# Redesigning a minibinder for a DUF1569 domain-containing protein from Planctomycetales

Target: MNVNTKKVSGRRELRFDSFDDLLAEAERLCAGEVKMLGNWTLAQMLEHIASGLNSTIDGSSFKAPLILRLVLAPLMKKKFLNKGLAPGFPIPKDAEAQFLPKDDAEIDAGLKALRAAIERLISTDELANHPLFGKLTRDESDNFQLRHAEMHLSFAIPVD

Starting binder: SELEYWLMQLLDYDYPGVRRAARRAIKALRRREAAGLDDEKANDAVVLRFLLPAVREYYRENN

Predicted structure:
Amino acid sequence: MNVNTKKVSGRRELRFDSFDDLLAEAERLCAGEVKMLGNWTLAQMLEHIASGLNSTIDGSSFKAPLILRLVLAPLMKKKFLNKGLAPGFPIPKDAEAQFLPKDDAEIDAGLKALRAAIERLISTDELANHPLFGKLTRDESDNFQLRHAEMHLSFAIPVD
Amino acid sequence: SELEYWLMQLLDYDYPGVRRAARRAIKALRRREAAGLDDEKANDAVVLRFLLPAVREYYRENN
């Protein structure tokens, strides 16, 4: 089924203050049944969120054009910090190997990947530049990842 | 496209000039795509043409 994720209704309102909050929610969702409002399974979503976390250390396989980084990024950063970003970001073709989850992703593997990415990030001092926003403080980088995870997990509705 | 995604995030921006510029840029990019034009450099130039004046006005009025 191909859902237009830009127009999905019924998404949950989520706010994570820390990666502990994120992991607790992921574990809760994995322990029960969920209805996915979008195109990805919960397993795929966890794998994708983990890839985002790891990219803050490893860097991204794509880079926004310089002009857009100088003009759009300052506006987008304020928007994201204040209101969050809408769903529907197209993964660039040169970033698919890094960010596109596998078709056959498994929940146990996805949760393990998320847990490992969080542990890795906590133990790492130096972060890579963001492909659009460039150098971020640790707090800014963490908040972008939490807002990213919230946006994705908003599509996961616990059953009953 | 990636450019269109970022521009769509500006459609509810707090400043009308930025919202208007974003709408115009998106429309222009979609017309280029429909015409089979997909040169990255030209697409960037289209975005800058519409956004740069609005961004300059935004920062002048908010400083």

Every structure and effect on binding described here comes from computation rather than experiment.

## W6→I and Y13→M

The starting binder is the first template, the design a mutant is built from and compared with. Its W6 packs against target M76, L85, F89 and L132, and its Y13 against L75. Is this mutant predicted to be a stronger binder?

No, a weaker one, and the template stays. The mutant cannot be placed confidently on the target, so contacts offer no explanation and neither replacement can be singled out.

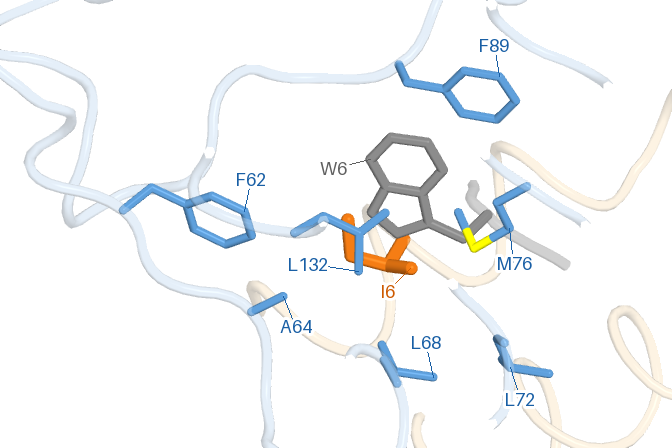
W6→I near target M76, F89 and L132, with the old side chain gray, the new one orange and target residues blue. Here and below, any dashes link polar atoms that lie close in one sampled model; the text goes by what most predictions agree on, which may be fewer bonds.

## L10→K and L51→I

Binder L10 rests on target L75 and M76, and L51 on L72. Does this pair damage predicted binding?

It does, severely, and no reliable pose emerges. A plausible cause is lysine's charge landing on a hydrophobic surface, though its effect is not isolated.

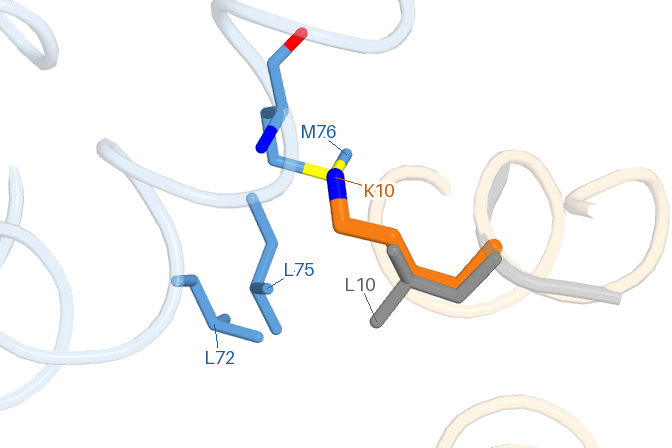
L10→K, laid onto the earlier pose, near target L72, L75 and M76.

## L48→Q and L52→K

Binder L48 contacts target I67, while L52 only grazes V71. Does the mutant bind more tightly than the template in the model?

No, about as tightly, so the template stays. Q48 still meets I67, and K52 packs against V71. Long polar side chains can probably offer their carbon stems here while their tips stay in water.

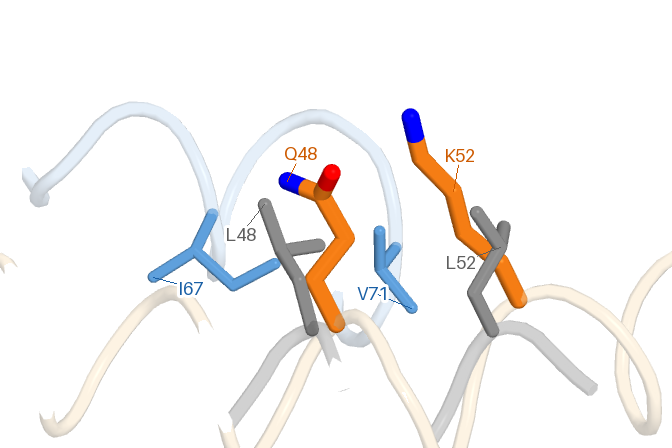
L48→Q and L52→K beside target I67 and V71.

## L7→F and Y58→G

Binder L7 brushes target L72, and Y58 lies against L75. How do these replacements change predicted binding?

They erode it, leaving the pose uncertain. Glycine removes a packing ring and tends to loosen helices, which may be the cause, but phenylalanine could also contribute.

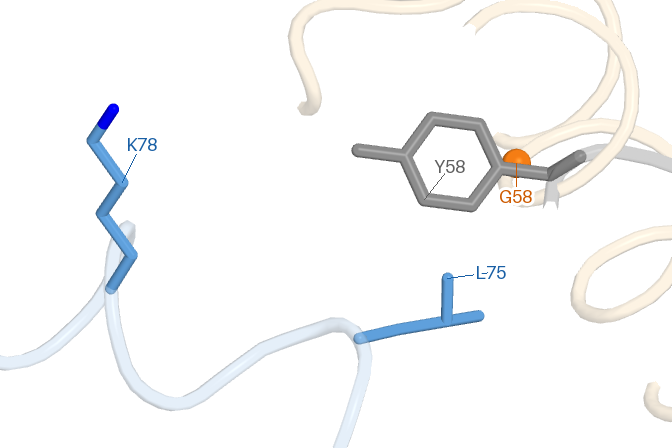
Y58→G near target L75 and K78.

## L3→Y and L7→M

In the binder's first helix, L3 packs against target L68 and L7 hardly reaches L72. Might this mutant be a weaker binder?

It is predicted to be stronger, in fact, and becomes the template. Y3 spans target P65 and L68, M7 settles against L72, and binder L52 now packs against V71. A broader ring and a flexible chain seem to cover this hydrophobic surface better.

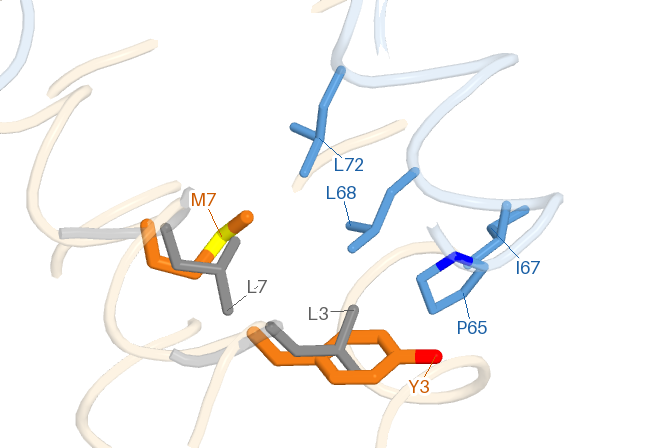
L3→Y and L7→M near target P65, L68 and L72.

## D12→Q and Y13→S

In the binder's loop, D12 forms a salt bridge with target K79, and Y13 packs against L75 and hydrogen-bonds to its backbone. Is the mutant expected to bind more strongly?

No, more weakly. Q12 makes a backbone hydrogen bond with K79 and touches target A86, but the salt bridge is gone and S13 has no lasting contact. Losing both charge pairing and bulk probably loosens the loop's hold.

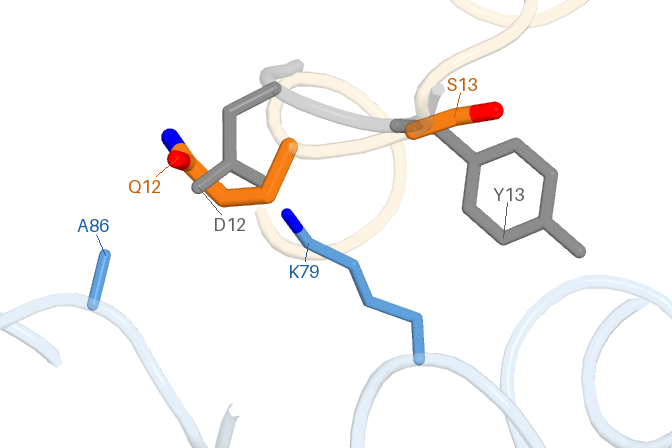
D12→Q and Y13→S near target K79 and A86, with the old binder laid onto the new pose.

## V55→T and Y59→L

In the binder's third helix, V55 contacts target V71 and L75, while Y59 skims P74 and L75. Does predicted binding suffer?

It doesn't; it improves, and this mutant becomes the template. T55 keeps valine's packing and adds a hydrogen bond to the V71 backbone, and L59 packs against P74. Threonine may suit the site because it adds a hydroxyl to a valine-like shape, though the replacements share the credit.

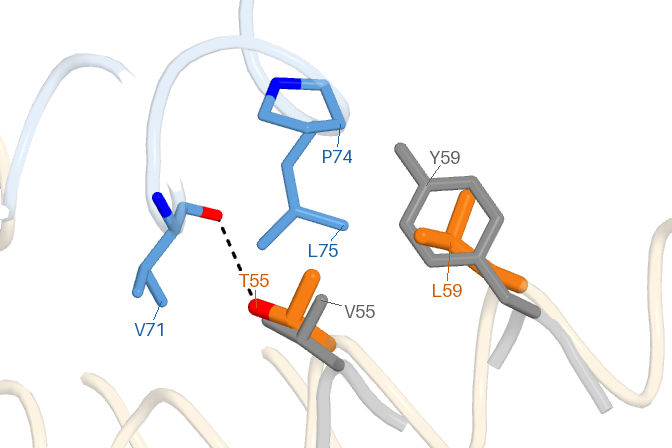
V55→T and Y59→L beside target V71, P74 and L75.

## M8→Y and D44→Y

Binder M8 touches target K6, and D44 touches I67. Is the mutant predicted to bind more tightly than the template?

No, far less tightly. Y8 scarcely reaches K6, Y44 still meets I67, and binder E2, Y3 and W6 lose contact with target L68, P65 and L85, respectively. The rings may unsettle the first helix's seating.

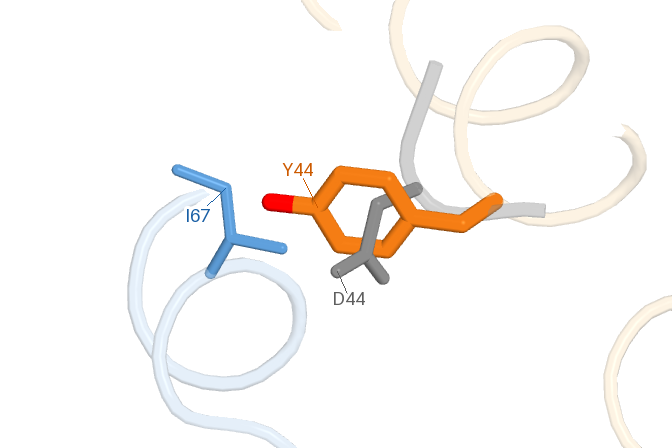
D44→Y beside target I67.

## D44→M and L51→I

Binder D44 meets target I67, and L51 now spans V71, L72 and L75. What does this pair do to modelled binding?

It weakens it. M44 retains I67, but I51 holds only L72, and binder L10 loses L72. Thinner packing in this template may explain the decline, without showing which replacement is responsible.

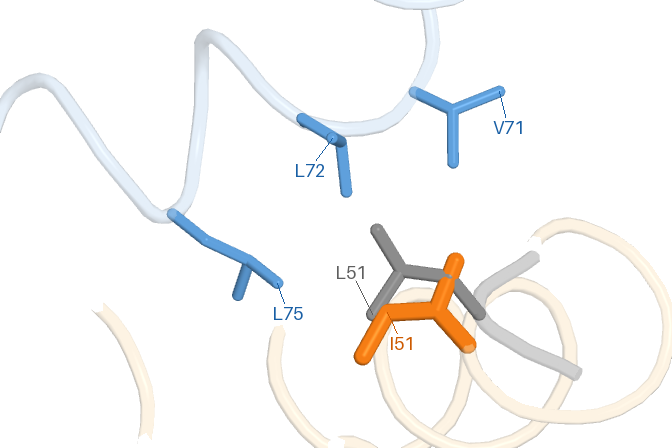
L51→I near target V71, L72 and L75.

## Q9→V and Y13→S

Binder Q9 packs against target M76 and A86 and hydrogen-bonds to the A86 backbone, while Y13 holds L75. Would this mutant be a weaker binder?

Yes, much weaker by prediction. The binder shifts: V9 meets target F80, S13 just grazes M76, and binder Y5 loses its own hydrogen bond to A86. Valine's side chain cannot hydrogen-bond and serine offers little surface, so the original pose probably loses its anchors.

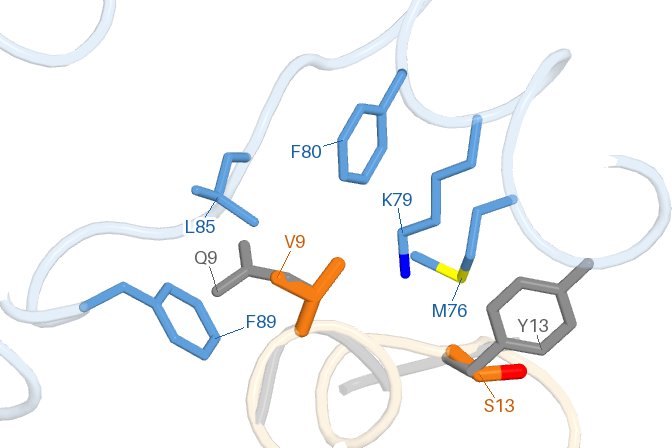
Q9→V and Y13→S near target M76, K79 and F80, with the old binder laid onto the new pose.

## E2→Y and Y13→I

Binder E2 lies against target L68 and F89, and Y13 against L75. Is the mutant a stronger binder in the model?

No, a weaker one. Y2 adds target P65 and P90, but I13 trades L75 for K79, and binder L51 leaves V71, L72 and L75. Gains near the binder's tip apparently fail to offset losses along the target helix.

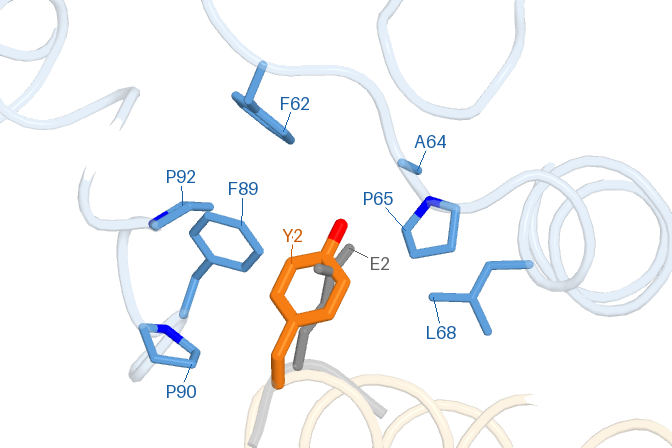
E2→Y near target P65, L68, F89 and P90.

## E2→R and L51→I

Binder E2 contacts target L68 and F89, and L51 covers V71, L72 and L75. Do these replacements harm predicted binding?

They do. R2 packs only against target P65, I51 only against V71, and binder Y5 loses its hydrogen bond to A86. Reversing the charge may reposition the first helix, though isoleucine's part is unresolved.

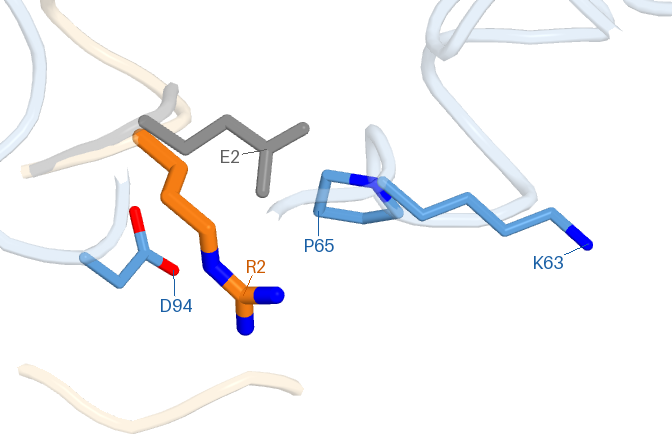
E2→R near target K63, P65 and D94, with the old binder laid onto the new pose.

## E2→D and Y3→I

Binder E2 reaches target L68 and F89, and Y3 covers P65 and L68. Is tighter binding expected than with the template?

No, much looser binding. D2 has no persistent contact, and I3 keeps only L68. Aspartate preserves the charge, so the likelier problem is that both side chains lose reach.

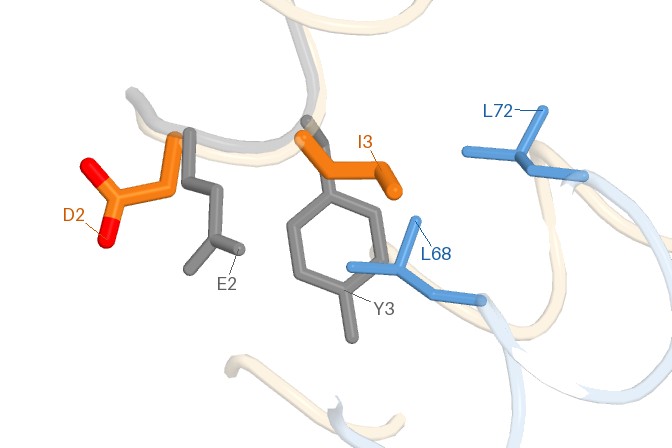
E2→D and Y3→I near target L68 and L72, with the old binder laid onto the new pose.

## D14→E and D44→E

Binder D14, in the loop, has no steady partner, while D44 touches target I67. How does lengthening both acids affect predicted binding?

It erodes it sharply. E14 gains a salt bridge with target K78 and E44 keeps I67, but binder V47 loses I67 and V71, and E2 loses L68. An exposed salt bridge may be poor compensation for hydrophobic packing.

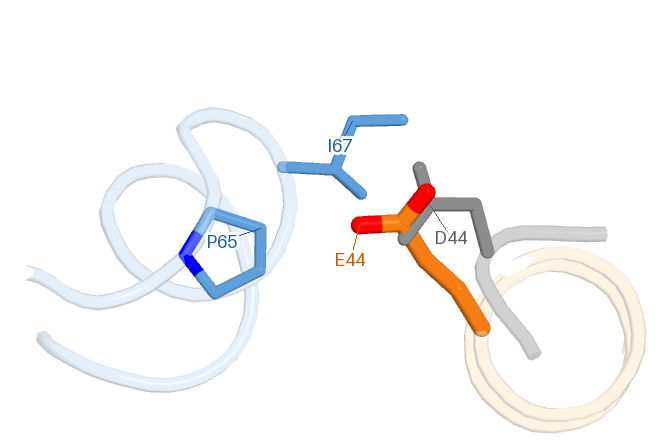
D44→E near target P65 and I67.

## D14→E and L51→A

Binder D14 lacks a stable contact, whereas L51 sits against target V71, L72 and L75. Might this pair make a weaker binder?

Yes, the prediction is weaker. The salt bridge to target K78 appears again, but A51 barely reaches V71 and L72, and binder W6 and L10 lose L72. Alanine is probably too small to fill this space.

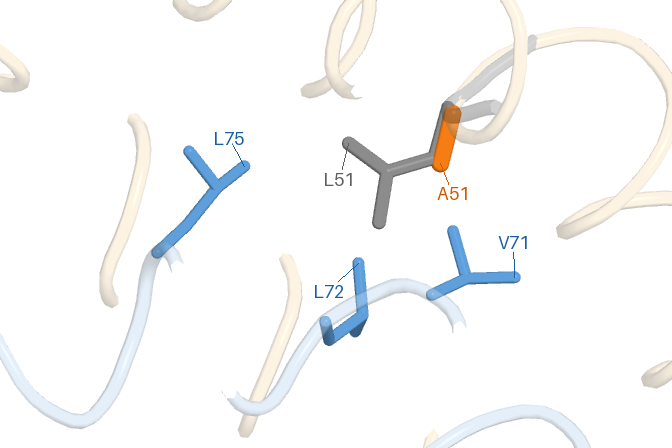
L51→A near target V71, L72 and L75.

## S1→V and W6→I

Binder S1 grazes target P90, and W6 packs against L72, L85, F89 and L132. Is the mutant predicted to be a stronger binder?

Yes, stronger, and it becomes the template. V1 meets target L68, I6 contacts L72, M76 and F89, and binder E2 gains a salt bridge with target K6. The smaller residue at position 6 may let the first helix reseat. W6→I fares poorly in the first mutant, so its effect seems to depend on the accompanying residues.

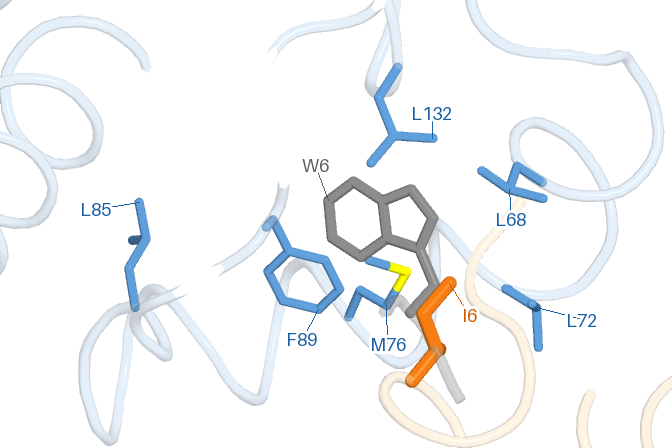
W6→I among target L72, M76, L85, F89 and L132.

## Q9→H and D44→E

Binder Q9 now makes a backbone hydrogen bond with target K79 and packs against A86, while D44 touches I67. Does the pair damage modelled binding?

It does. Both new residues keep those contacts, and binder D12 loses a backbone hydrogen bond with target K83. So small a change in contacts does not clearly explain the result.

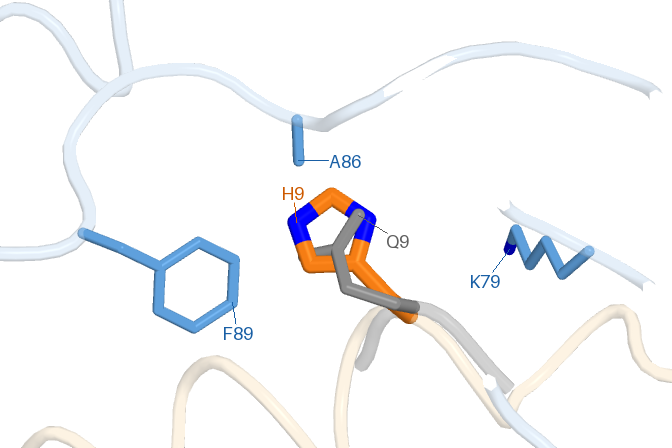
Q9→H near target K79, A86 and F89.

## V1→K and L10→E

Binder V1 packs against target L68, and L10 against L75. Does the mutant bind more tightly in the prediction?

No, far less tightly. K1 finds no steady partner. E10 leaves L75 for target M76, L85 and F89, forming a salt bridge with K79 and a hydrogen bond to the A86 backbone, while binder E2 loses its bridge to K6. As with L10→K, burying a charge may cost more than any new bonds repay.

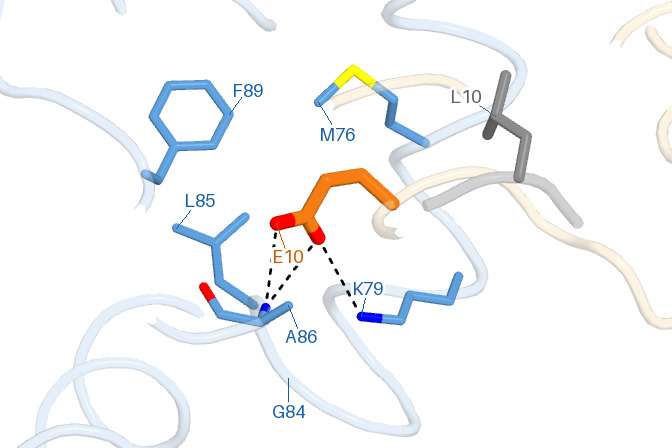
L10→E near target M76, K79, L85, A86 and F89, with the old binder laid onto the new pose.

## Y13→M and L51→I

Binder Y13 packs against target L75 and hydrogen-bonds to its backbone, and L51 now contacts only L72. How do these replacements change predicted binding?

They boost it, and both are kept. M13 gives up the hydrogen bond but lies along target L75, K78 and K79, while I51 covers V71 and L72. Flexible methionine probably suits the lysines' carbon stems. Both replacements appear in earlier losing mutants, suggesting that their value depends on their partners and the template.

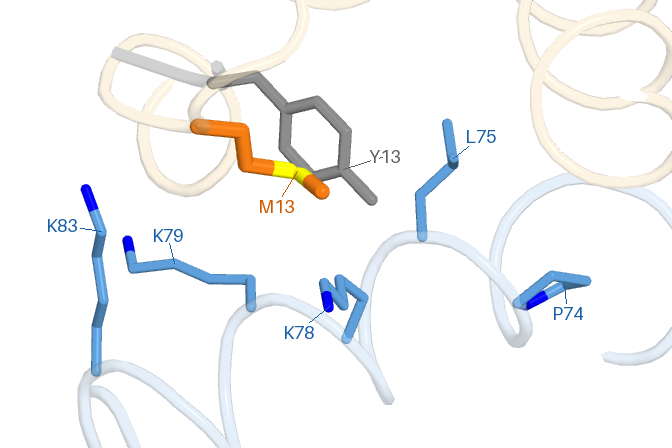
Y13→M near target L75, K78 and K79.

## What the target wants

The best design overall carries S1→V, L3→Y, W6→I, L7→M, Y13→M, L51→I, V55→T and Y59→L. It has a confidently modelled interface and is predicted to bind far better than the starting binder.

Final binder: VEYEYIMMQLLDMDYPGVRRAARRAIKALRRREAAGLDDEKANDAVVLRFILPATREYLRENN

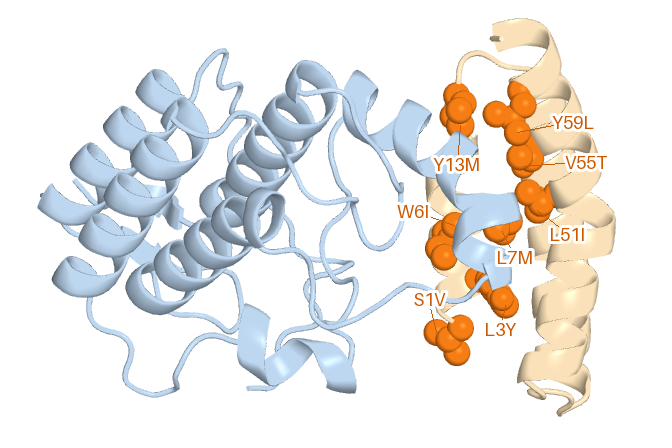
The final complex, with the target pale blue, the binder pale orange and side chains that differ from the start as orange spheres.

The predictions favor hydrophobic coverage of the target's helical surface from I67 to M76. Binder Y3, I6, M7 and L10 supply it from the first helix, and V47, I51, Y58 and L59 from the third, with T55 adding a hydrogen bond to the target's V71 backbone. Position 13 does best with a long, uncharged side chain that reaches target L75, while positions 48 and 52 together tolerate long polar ones.

Around that core, the models favor acids facing target lysines: binder E2 with K6, D12 with K79 and D14 with K83. Binder Y5 and Q9 add packing and hydrogen bonds around target K79, A86 and P87.

The predictions disfavor charge at binder position 10, very small residues at 13, 51 or 58, and lost reach at 2 and 3. Every mutant replacing E2, Q9 or D44 also fares worse. Because replacements come in pairs, these preferences are inferences, and a new salt bridge or contact is no guarantee of better predicted binding when packing is lost elsewhere.